The target is an NmrA family NAD(P)-binding protein from Micromonosporaceae.

Target sequence: MVRSGGFAHWAVLKPSTFMENLVGWSYLFGDWSSGTIITGFAADTRLPWIAVDDIGEAAATAFTNPGRLDGLDVELAGDLLTMTEIAAILSEVTGRAVTAPVLTPQQAVERGLLPAMVNAVEQINENGSPARPEMTRALGLPTTDFRTWARRTFS

Starting binder sequence: MPPFFGFRIEIRLEWDDKDKNKYRVKVTIKDGDKEISIEVTEKDSDDKDKKYKSFKKDVAELLYGLADLFLLLL

In silico complex, binder last:
Amino acid sequence: MVRSGGFAHWAVLKPSTFMENLVGWSYLFGDWSSGTIITGFAADTRLPWIAVDDIGEAAATAFTNPGRLDGLDVELAGDLLTMTEIAAILSEVTGRAVTAPVLTPQQAVERGLLPAMVNAVEQINENGSPARPEMTRALGLPTTDFRTWARRTFS
Amino acid sequence: MPPFFGFRIEIRLEWDDKDKNKYRVKVTIKDGDKEISIEVTEKDSDDKDKKYKSFKKDVAELLYGLADLFLLLL
Repeated sequence: MVRSGGFAHWAVLKPSTFMENLVGWSYLFGDWSSGTIITGFAADTRLPWIAVDDIGEAAATAFTNPGRLDGLDVELAGDLLTMTEIAAILSEVTGRAVTAPVLTPQQAVERGLLPAMVNAVEQINENGSPARPEMTRALGLPTTDFRTWARRTFS
Repeated sequence: MPPFFGFRIEIRLEWDDKDKNKYRVKVTIKDGDKEISIEVTEKDSDDKDKKYKSFKKDVAELLYGLADLFLLLL
């Protein structure tokens, strides 16, 4: 590792899909206030999810406990779920019917997915996203599962 | 609340345990050949709880700012 800028220590946080993309409008999930989440993720695409507060916790850990994360690439996820599972949890938590129909990225664009998002969605469908909650927990970092986050956020 | 891009984001944290008033947070979005980064260097405090809250706030503010910049580049 080449140190630059006069800093002796570093860590790289690699968050997964932010749970907060489901609050209001987002590029990946639109505005699902009608009860339908338009995505383009395949039925078997399992996305890792991270709460933004847990990203902050990891950063705070790096700065306040030197040596804990020094020199590490840190994968951050609190849950691993398909969009069908996401919709089911949101239905339970909100008491509303929420669905995430299984659409190709092109079908999703026809229903409002921004065309600029297609490459990201296709890459995830093809290659997955690497973060797993066990990677985060193995570093002694807290994780929040999606159901817990959703109950705090939407109740 | 602004949208977040959870994919292709890296948050680089840099610090020096001998100069505790000095750290850097760099948030990078990478899309093919394009890279957009925002960074802050901030003086921290002796109070661990204030330090923790400040870092959480700094990360959130960088992510919101980076989303705005990414919109300009789409």

None of these binders has been made or assayed, so all structures and binding effects are predictions.

The first variant, F5Y+R12Y+W15D+D17E, is predicted to bind more weakly than the starting binder, which remains the parent sequence. Trp15, on the binder's first strand, rests against target residues including Trp10, Ala62 and Phe63, whereas aspartate leaves this largely nonpolar patch. The binder shifts, and its strand loses backbone hydrogen bonds to target Ala8, His9, Ala11 and Leu13. A lost hydrophobic anchor is a plausible cause, although W15D is not tried alone.

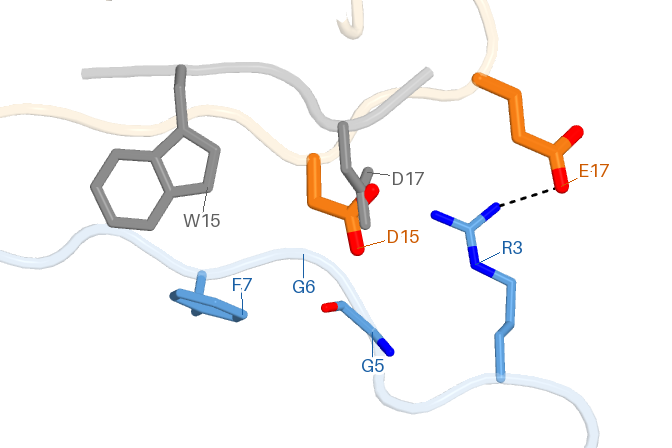
W15D and D17E near target Arg3, Gly6 and Phe7, with the old binder overlaid on the new pose, old side chains gray, new ones orange and target residues blue. Dashes in these pictures mark polar contacts in a single prediction; a bond that most other predictions lack is treated as absent in the text.

K51T alone is predicted to bind more tightly and becomes the parent sequence. Neither lysine nor threonine at this loop position holds a steady contact with the target, so the contacts do not explain the gain.

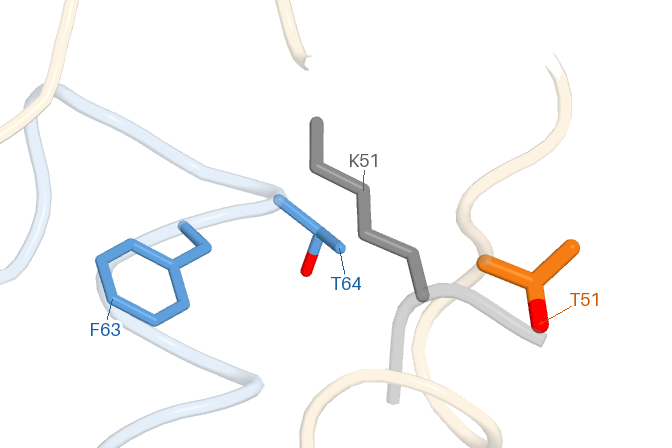
K51T beside target Phe63 and Thr64.

With E10W+W15F+L63W, predicted binding is weaker. The binder's Glu10 had formed a salt bridge with target Lys14, which tryptophan can only lean against. Its Phe15 keeps the strand pairing but no longer reaches target Ala11 or Asp70, and helix position 63 trades target Val52 and Ile55 for Phe18 and Asn21. Any of these changes could contribute.

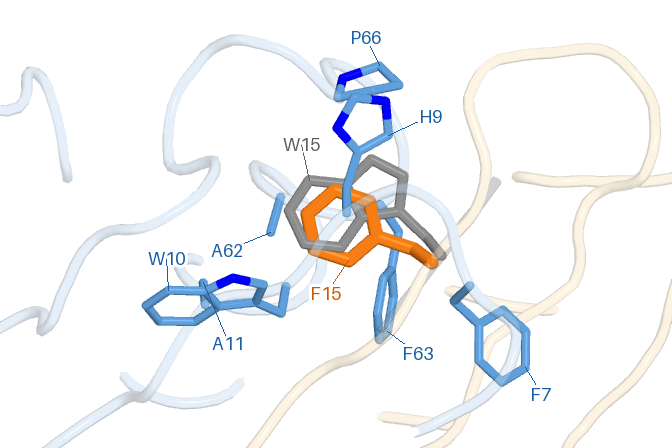
W15F among target His9, Trp10, Ala62, Phe63 and Pro66.

The variant I11V+Y52F+A60H is predicted to bind more tightly and is carried forward. Binder Val11 preserves the backbone pairing with target Leu13. On the binder's helix, Phe52 lacks the hydroxyl that could bond to target Glu57 but lies against that residue, while His60 reaches further than alanine and hydrogen-bonds to the backbone of target Val52. Binder Lys56 also gains a salt bridge to target Asp53, suggesting a better-seated helix.

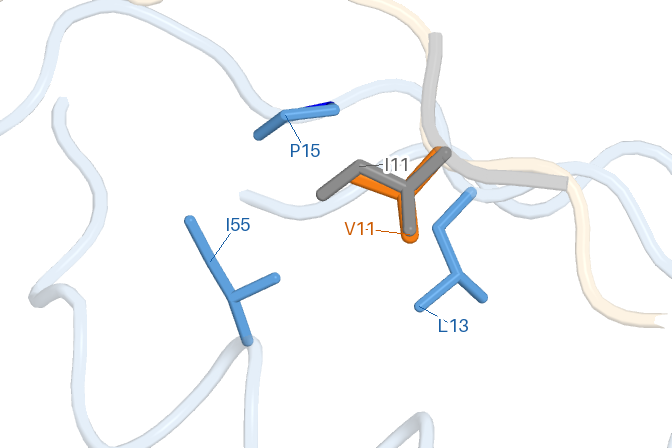
I11V with target Leu13, Pro15 and Ile55.

Weaker binding is predicted for E10A+D16S+L74F. Alanine at strand position 10 only grazes target Val12, which glutamate had covered, and position 16 stays marginal. The binder's terminal Leu74 had rested on target Tyr27, Ala116 and Met117, but phenylalanine finds no lasting partner. Reduced packing at either site may account for the result.

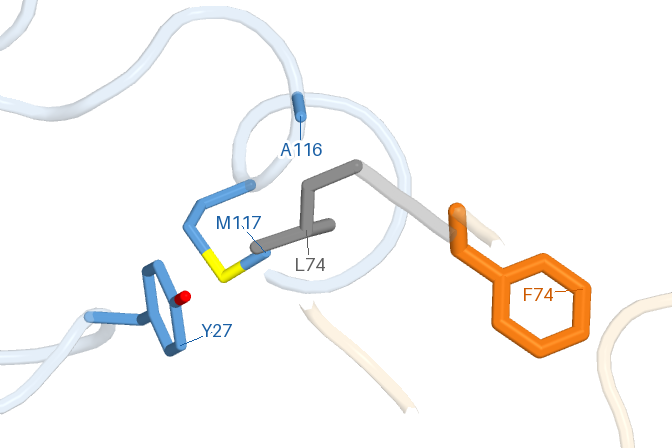
L74F near target Tyr27, Ala116 and Met117.

R8E+I9V+R12E+F52L is also predicted to bind more weakly. On the binder's strand, the shorter Val9 largely withdraws from target Phe18, and position 12 leaves target Trp10 for Val2. On its helix, Leu52 no longer meets target Glu57, and Lys56 loses its salt bridge. Turning both arginines into glutamates also makes the binder more negative, an effect that cannot be separated from the packing changes.

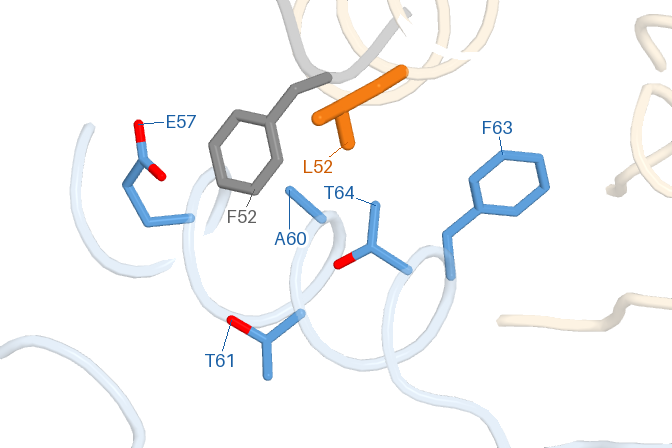
F52L facing target Glu57, Ala60 and Thr64.

For F7E+R24M+H60M+L71N, predicted binding is essentially unchanged, and the parent sequence is retained. Binder position 7 exchanges nonpolar contact with target Ile124 for a hydrogen bond to target Ser129. Both methionines keep their predecessors' packing partners, although the hydrogen bond from binder His60 goes, and binder Asn71 only skims target Tyr27. Binder Leu63 regains target Val52, so gains and losses may cancel.

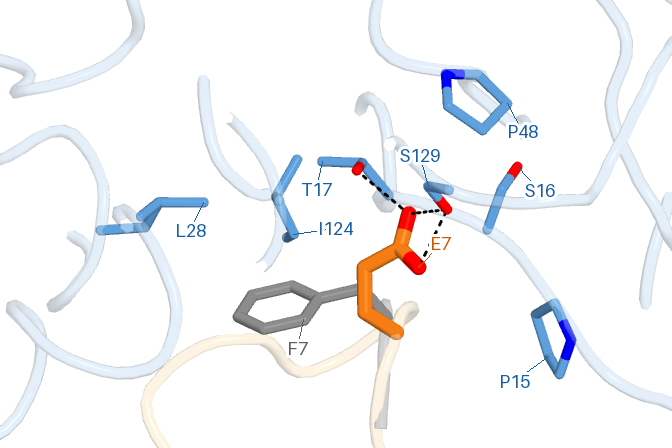
F7E with target Thr17, Leu28, Ile124 and Ser129.

The replacements F4V+E14M+K22R weaken predicted binding. In the binder's opening loop, Phe4 had contacted target Phe18 and made a backbone hydrogen bond to target Asn21, and valine keeps neither. Binder Met14 and Arg22 both lie against target Phe7, but this apparently does not offset the loop's losses or the departure of binder Arg12 from target Trp10.

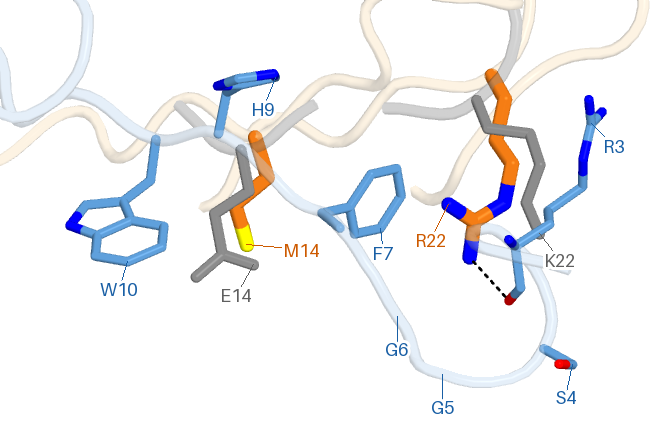
E14M and K22R around target Gly6, Phe7, His9 and Trp10.

F4S+R8F+W15L+H60I is predicted to bind more tightly and becomes the parent sequence. Binder Leu15 covers less of the target than tryptophan, yet retains target Ala62, Phe63 and Pro66 and pairs its backbone with target Ala8 as well as His9. The binder's Phe8 reaches target Ala120, where arginine had no stable contact, and its Ile60 sits against target Val52 and Gly56. Binder Lys22 and Lys50 settle onto target Phe7 and Phe63, respectively. Together these gains seem to outweigh the contacts surrendered, including those of binder Phe4, but no single replacement can be credited.

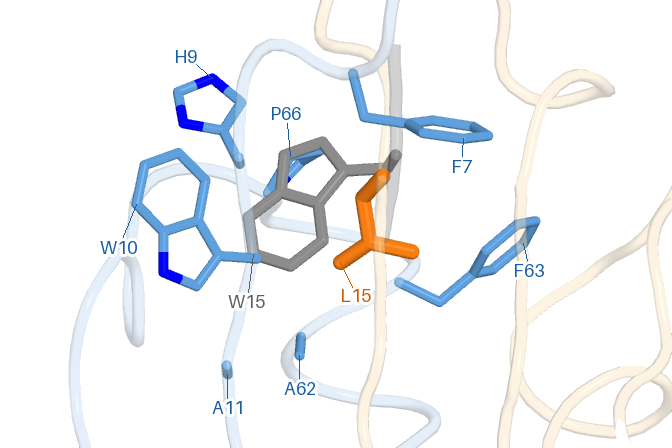
W15L among target His9, Ala62, Phe63 and Pro66.

The variant D17L+T51K+L63I is predicted to bind much more weakly. Binder Leu17 loosens the loop's contact with target His9, while binder Ile63 keeps target Ile55 and adds target Phe18. The restored Lys51 touches target Phe63 as its neighbour Lys50 loses that contact. Since K51T helped on its own, its reversal probably contributes.

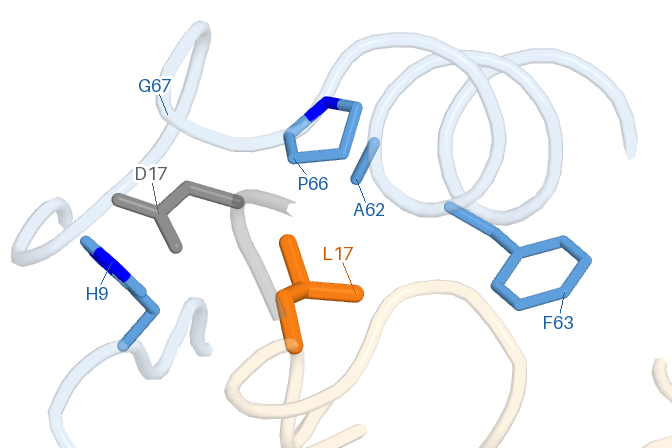
D17L near target His9, Phe63 and Pro66, with the old binder overlaid on the new pose.

K22E by itself makes predicted binding much weaker. Lys22, on the binder's second strand, hydrogen-bonds to the backbone of target Gly6 and lies along target Phe7; glutamate does neither. Lysine offers a long hydrocarbon stem to an aromatic ring and an amine to a backbone carbonyl, whereas a carboxylate cannot donate that bond. Binder Leu15, Asp17 and Lys50 also lose contacts, suggesting that this lysine steadies the surrounding interface.

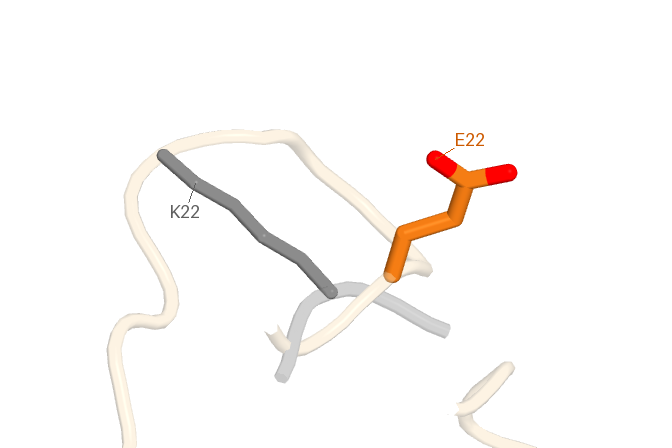
K22E with the old binder overlaid on the new pose and no target residue near enough to draw.

Much weaker binding is likewise predicted for I9V+R12Q+K50A+L63Y. Binder Val9 again falls short of target Phe18, and position 12 again leaves target Trp10, now for Val12. Binder Ala50 lacks the stem that lay on target Phe63, and binder Tyr63 meets target Phe18 instead of Ile55. The recurring strand losses suggest that those aromatic contacts matter, though neither is isolated.

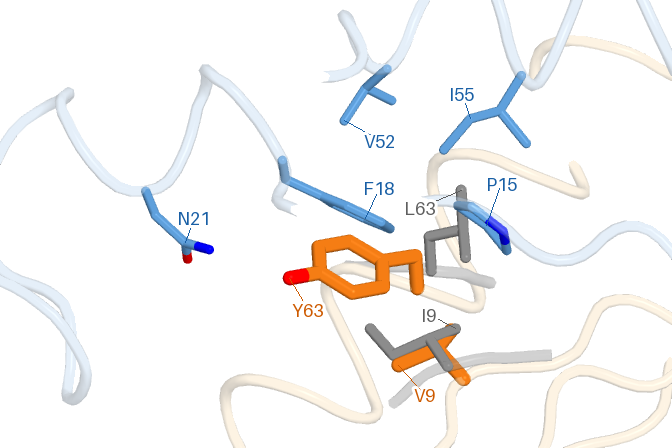
I9V and L63Y with target Pro15, Phe18, Asn21 and Ile55.

With L13I+K20N+F55S, the binder is predicted to bind far more weakly. Its Ile13 keeps the backbone pairing with target Ala11, and its position 20 had little contact to lose. On its helix, Phe55 had spanned target Ala59 and Phe63, but serine retains only the latter, and the binder shifts. Putting a small polar group on this nonpolar surface may unseat the helix.

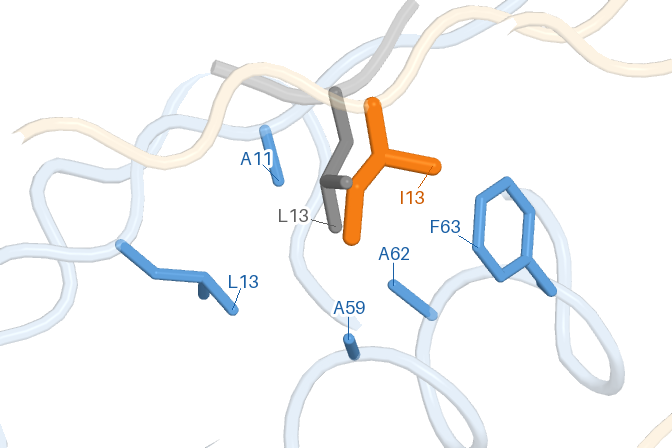
L13I beside target Ala11, Leu13, Ala59 and Phe63.

D19E leaves predicted binding about the same and is not adopted. Neither acidic side chain engages the target from this loop, and a hydrogen bond gained between binder Asp17 and target His9 brings no evident benefit.

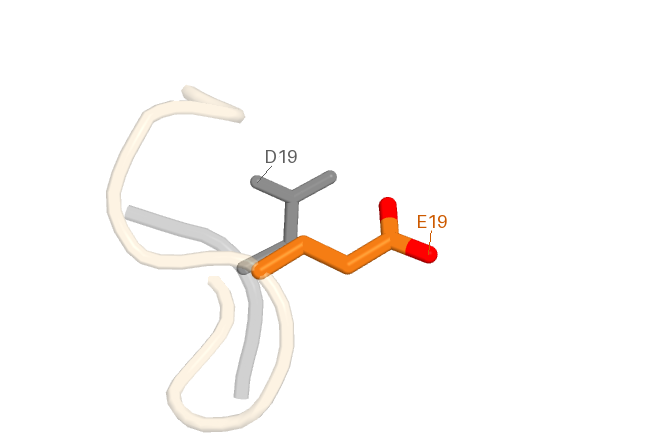
D19E, with no target residue within drawing distance.

P2V+L15F+R24I+K56L is predicted to bind much more weakly. Binder Lys56 had formed salt bridges with target Asp53 and Glu57, which leucine cannot replace. Binder Phe15 stays on the nonpolar patch but loses the backbone bond to target Ala8, and the binder changes position. Its Ile24 still meets target Phe7, and its Val2 is peripheral, so the lost charge pairing and altered strand anchor are the likelier causes.

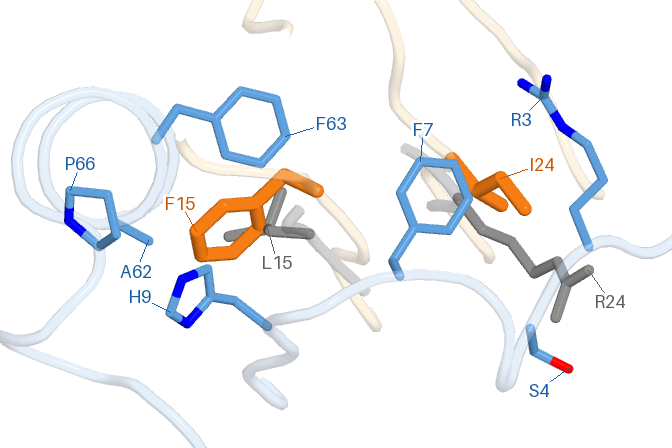
L15F and R24I with target Phe7, His9, Ala62, Phe63 and Pro66.

For E10Q+L15K+V59P+L71F, predicted binding is far weaker. The variant cannot be placed reliably on the target, so its new contacts are unknown. Plausibly, lysine brings a charge to the nonpolar site of binder Leu15, while proline disrupts the helix where binder Val59 had met target Ala59.

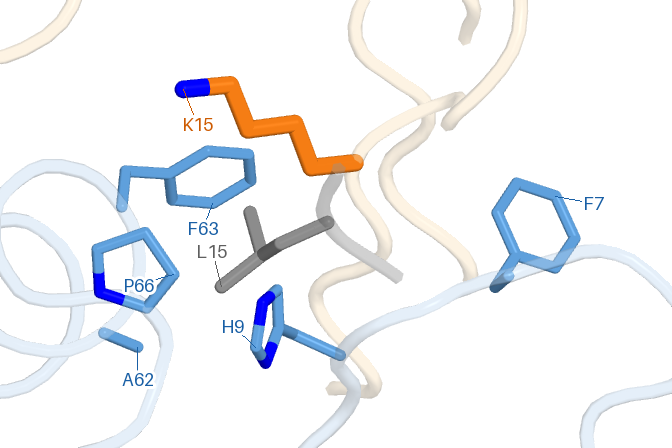
L15K with target His9, Ala62, Phe63 and Pro66.

The variant F8M+L13I+E14K+F55Y is predicted to bind more weakly. Binder Met8 only brushes target Ala120, binder Ile13 exchanges target Leu13 for Phe63, and binder Tyr55 moves from target Ala59 toward Ala60 and Thr64. Binder Lys14 stays against target Phe7, but binder Lys22 loses that ring, perhaps because the lysines repel each other.

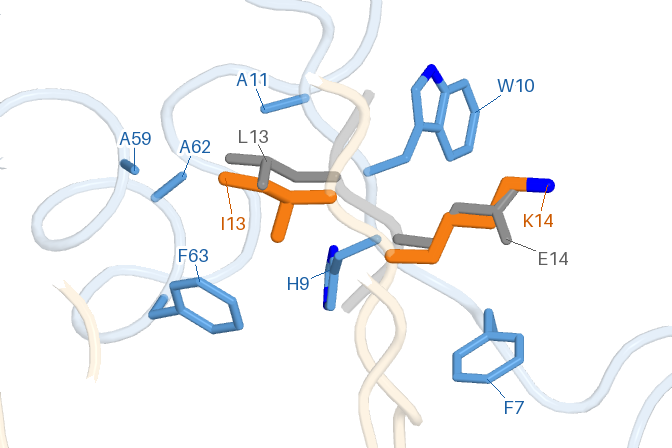
L13I and E14K near target Phe7, Ala11, Ala59 and Phe63.

The best design overall carries F4S+R8F+I11V+W15L+K51T+Y52F+A60I and is predicted to bind much more tightly than the starting binder.

Final sequence: MPPSFGFFIEVRLELDDKDKNKYRVKVTIKDGDKEISIEVTEKDSDDKDKTFKSFKKDVIELLYGLADLFLLLL

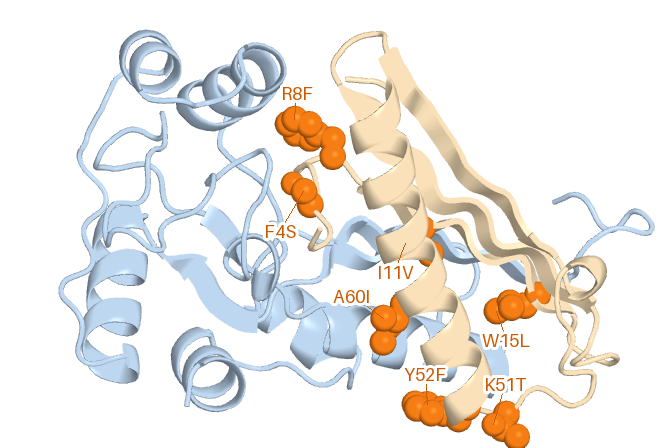
The final complex, with the target pale blue, the binder pale orange and side chains that differ from the start as orange spheres.

The predictions favor a binder whose strand pairs its backbone, through positions 11, 13 and 15, with the target segment from Ala8 to Leu13. Position 15 appears to need a hydrophobic side chain for target Ala62, Phe63 and Pro66. Leucine serves in the best design, whereas variants with phenylalanine or a charged residue there fare worse, always alongside other replacements. Binder Ile9 and Arg12 supply the reach to target Phe18 and Trp10. The clearest individual preferences are for binder Lys22 over glutamate, beside target Gly6 and Phe7, and for binder Thr51 over lysine.

Along the binder's helix, the predictions favor nonpolar residues at 52, 55, 59, 60 and 63 against the target helix from Val52 to Thr64, with binder Lys56 facing target Asp53 and Glu57. They argue, mostly from combined replacements, against shortening binder Ile9, replacing its Leu13, Phe55 or Leu63, removing the lysines at 50 and 56, or placing proline in the helix.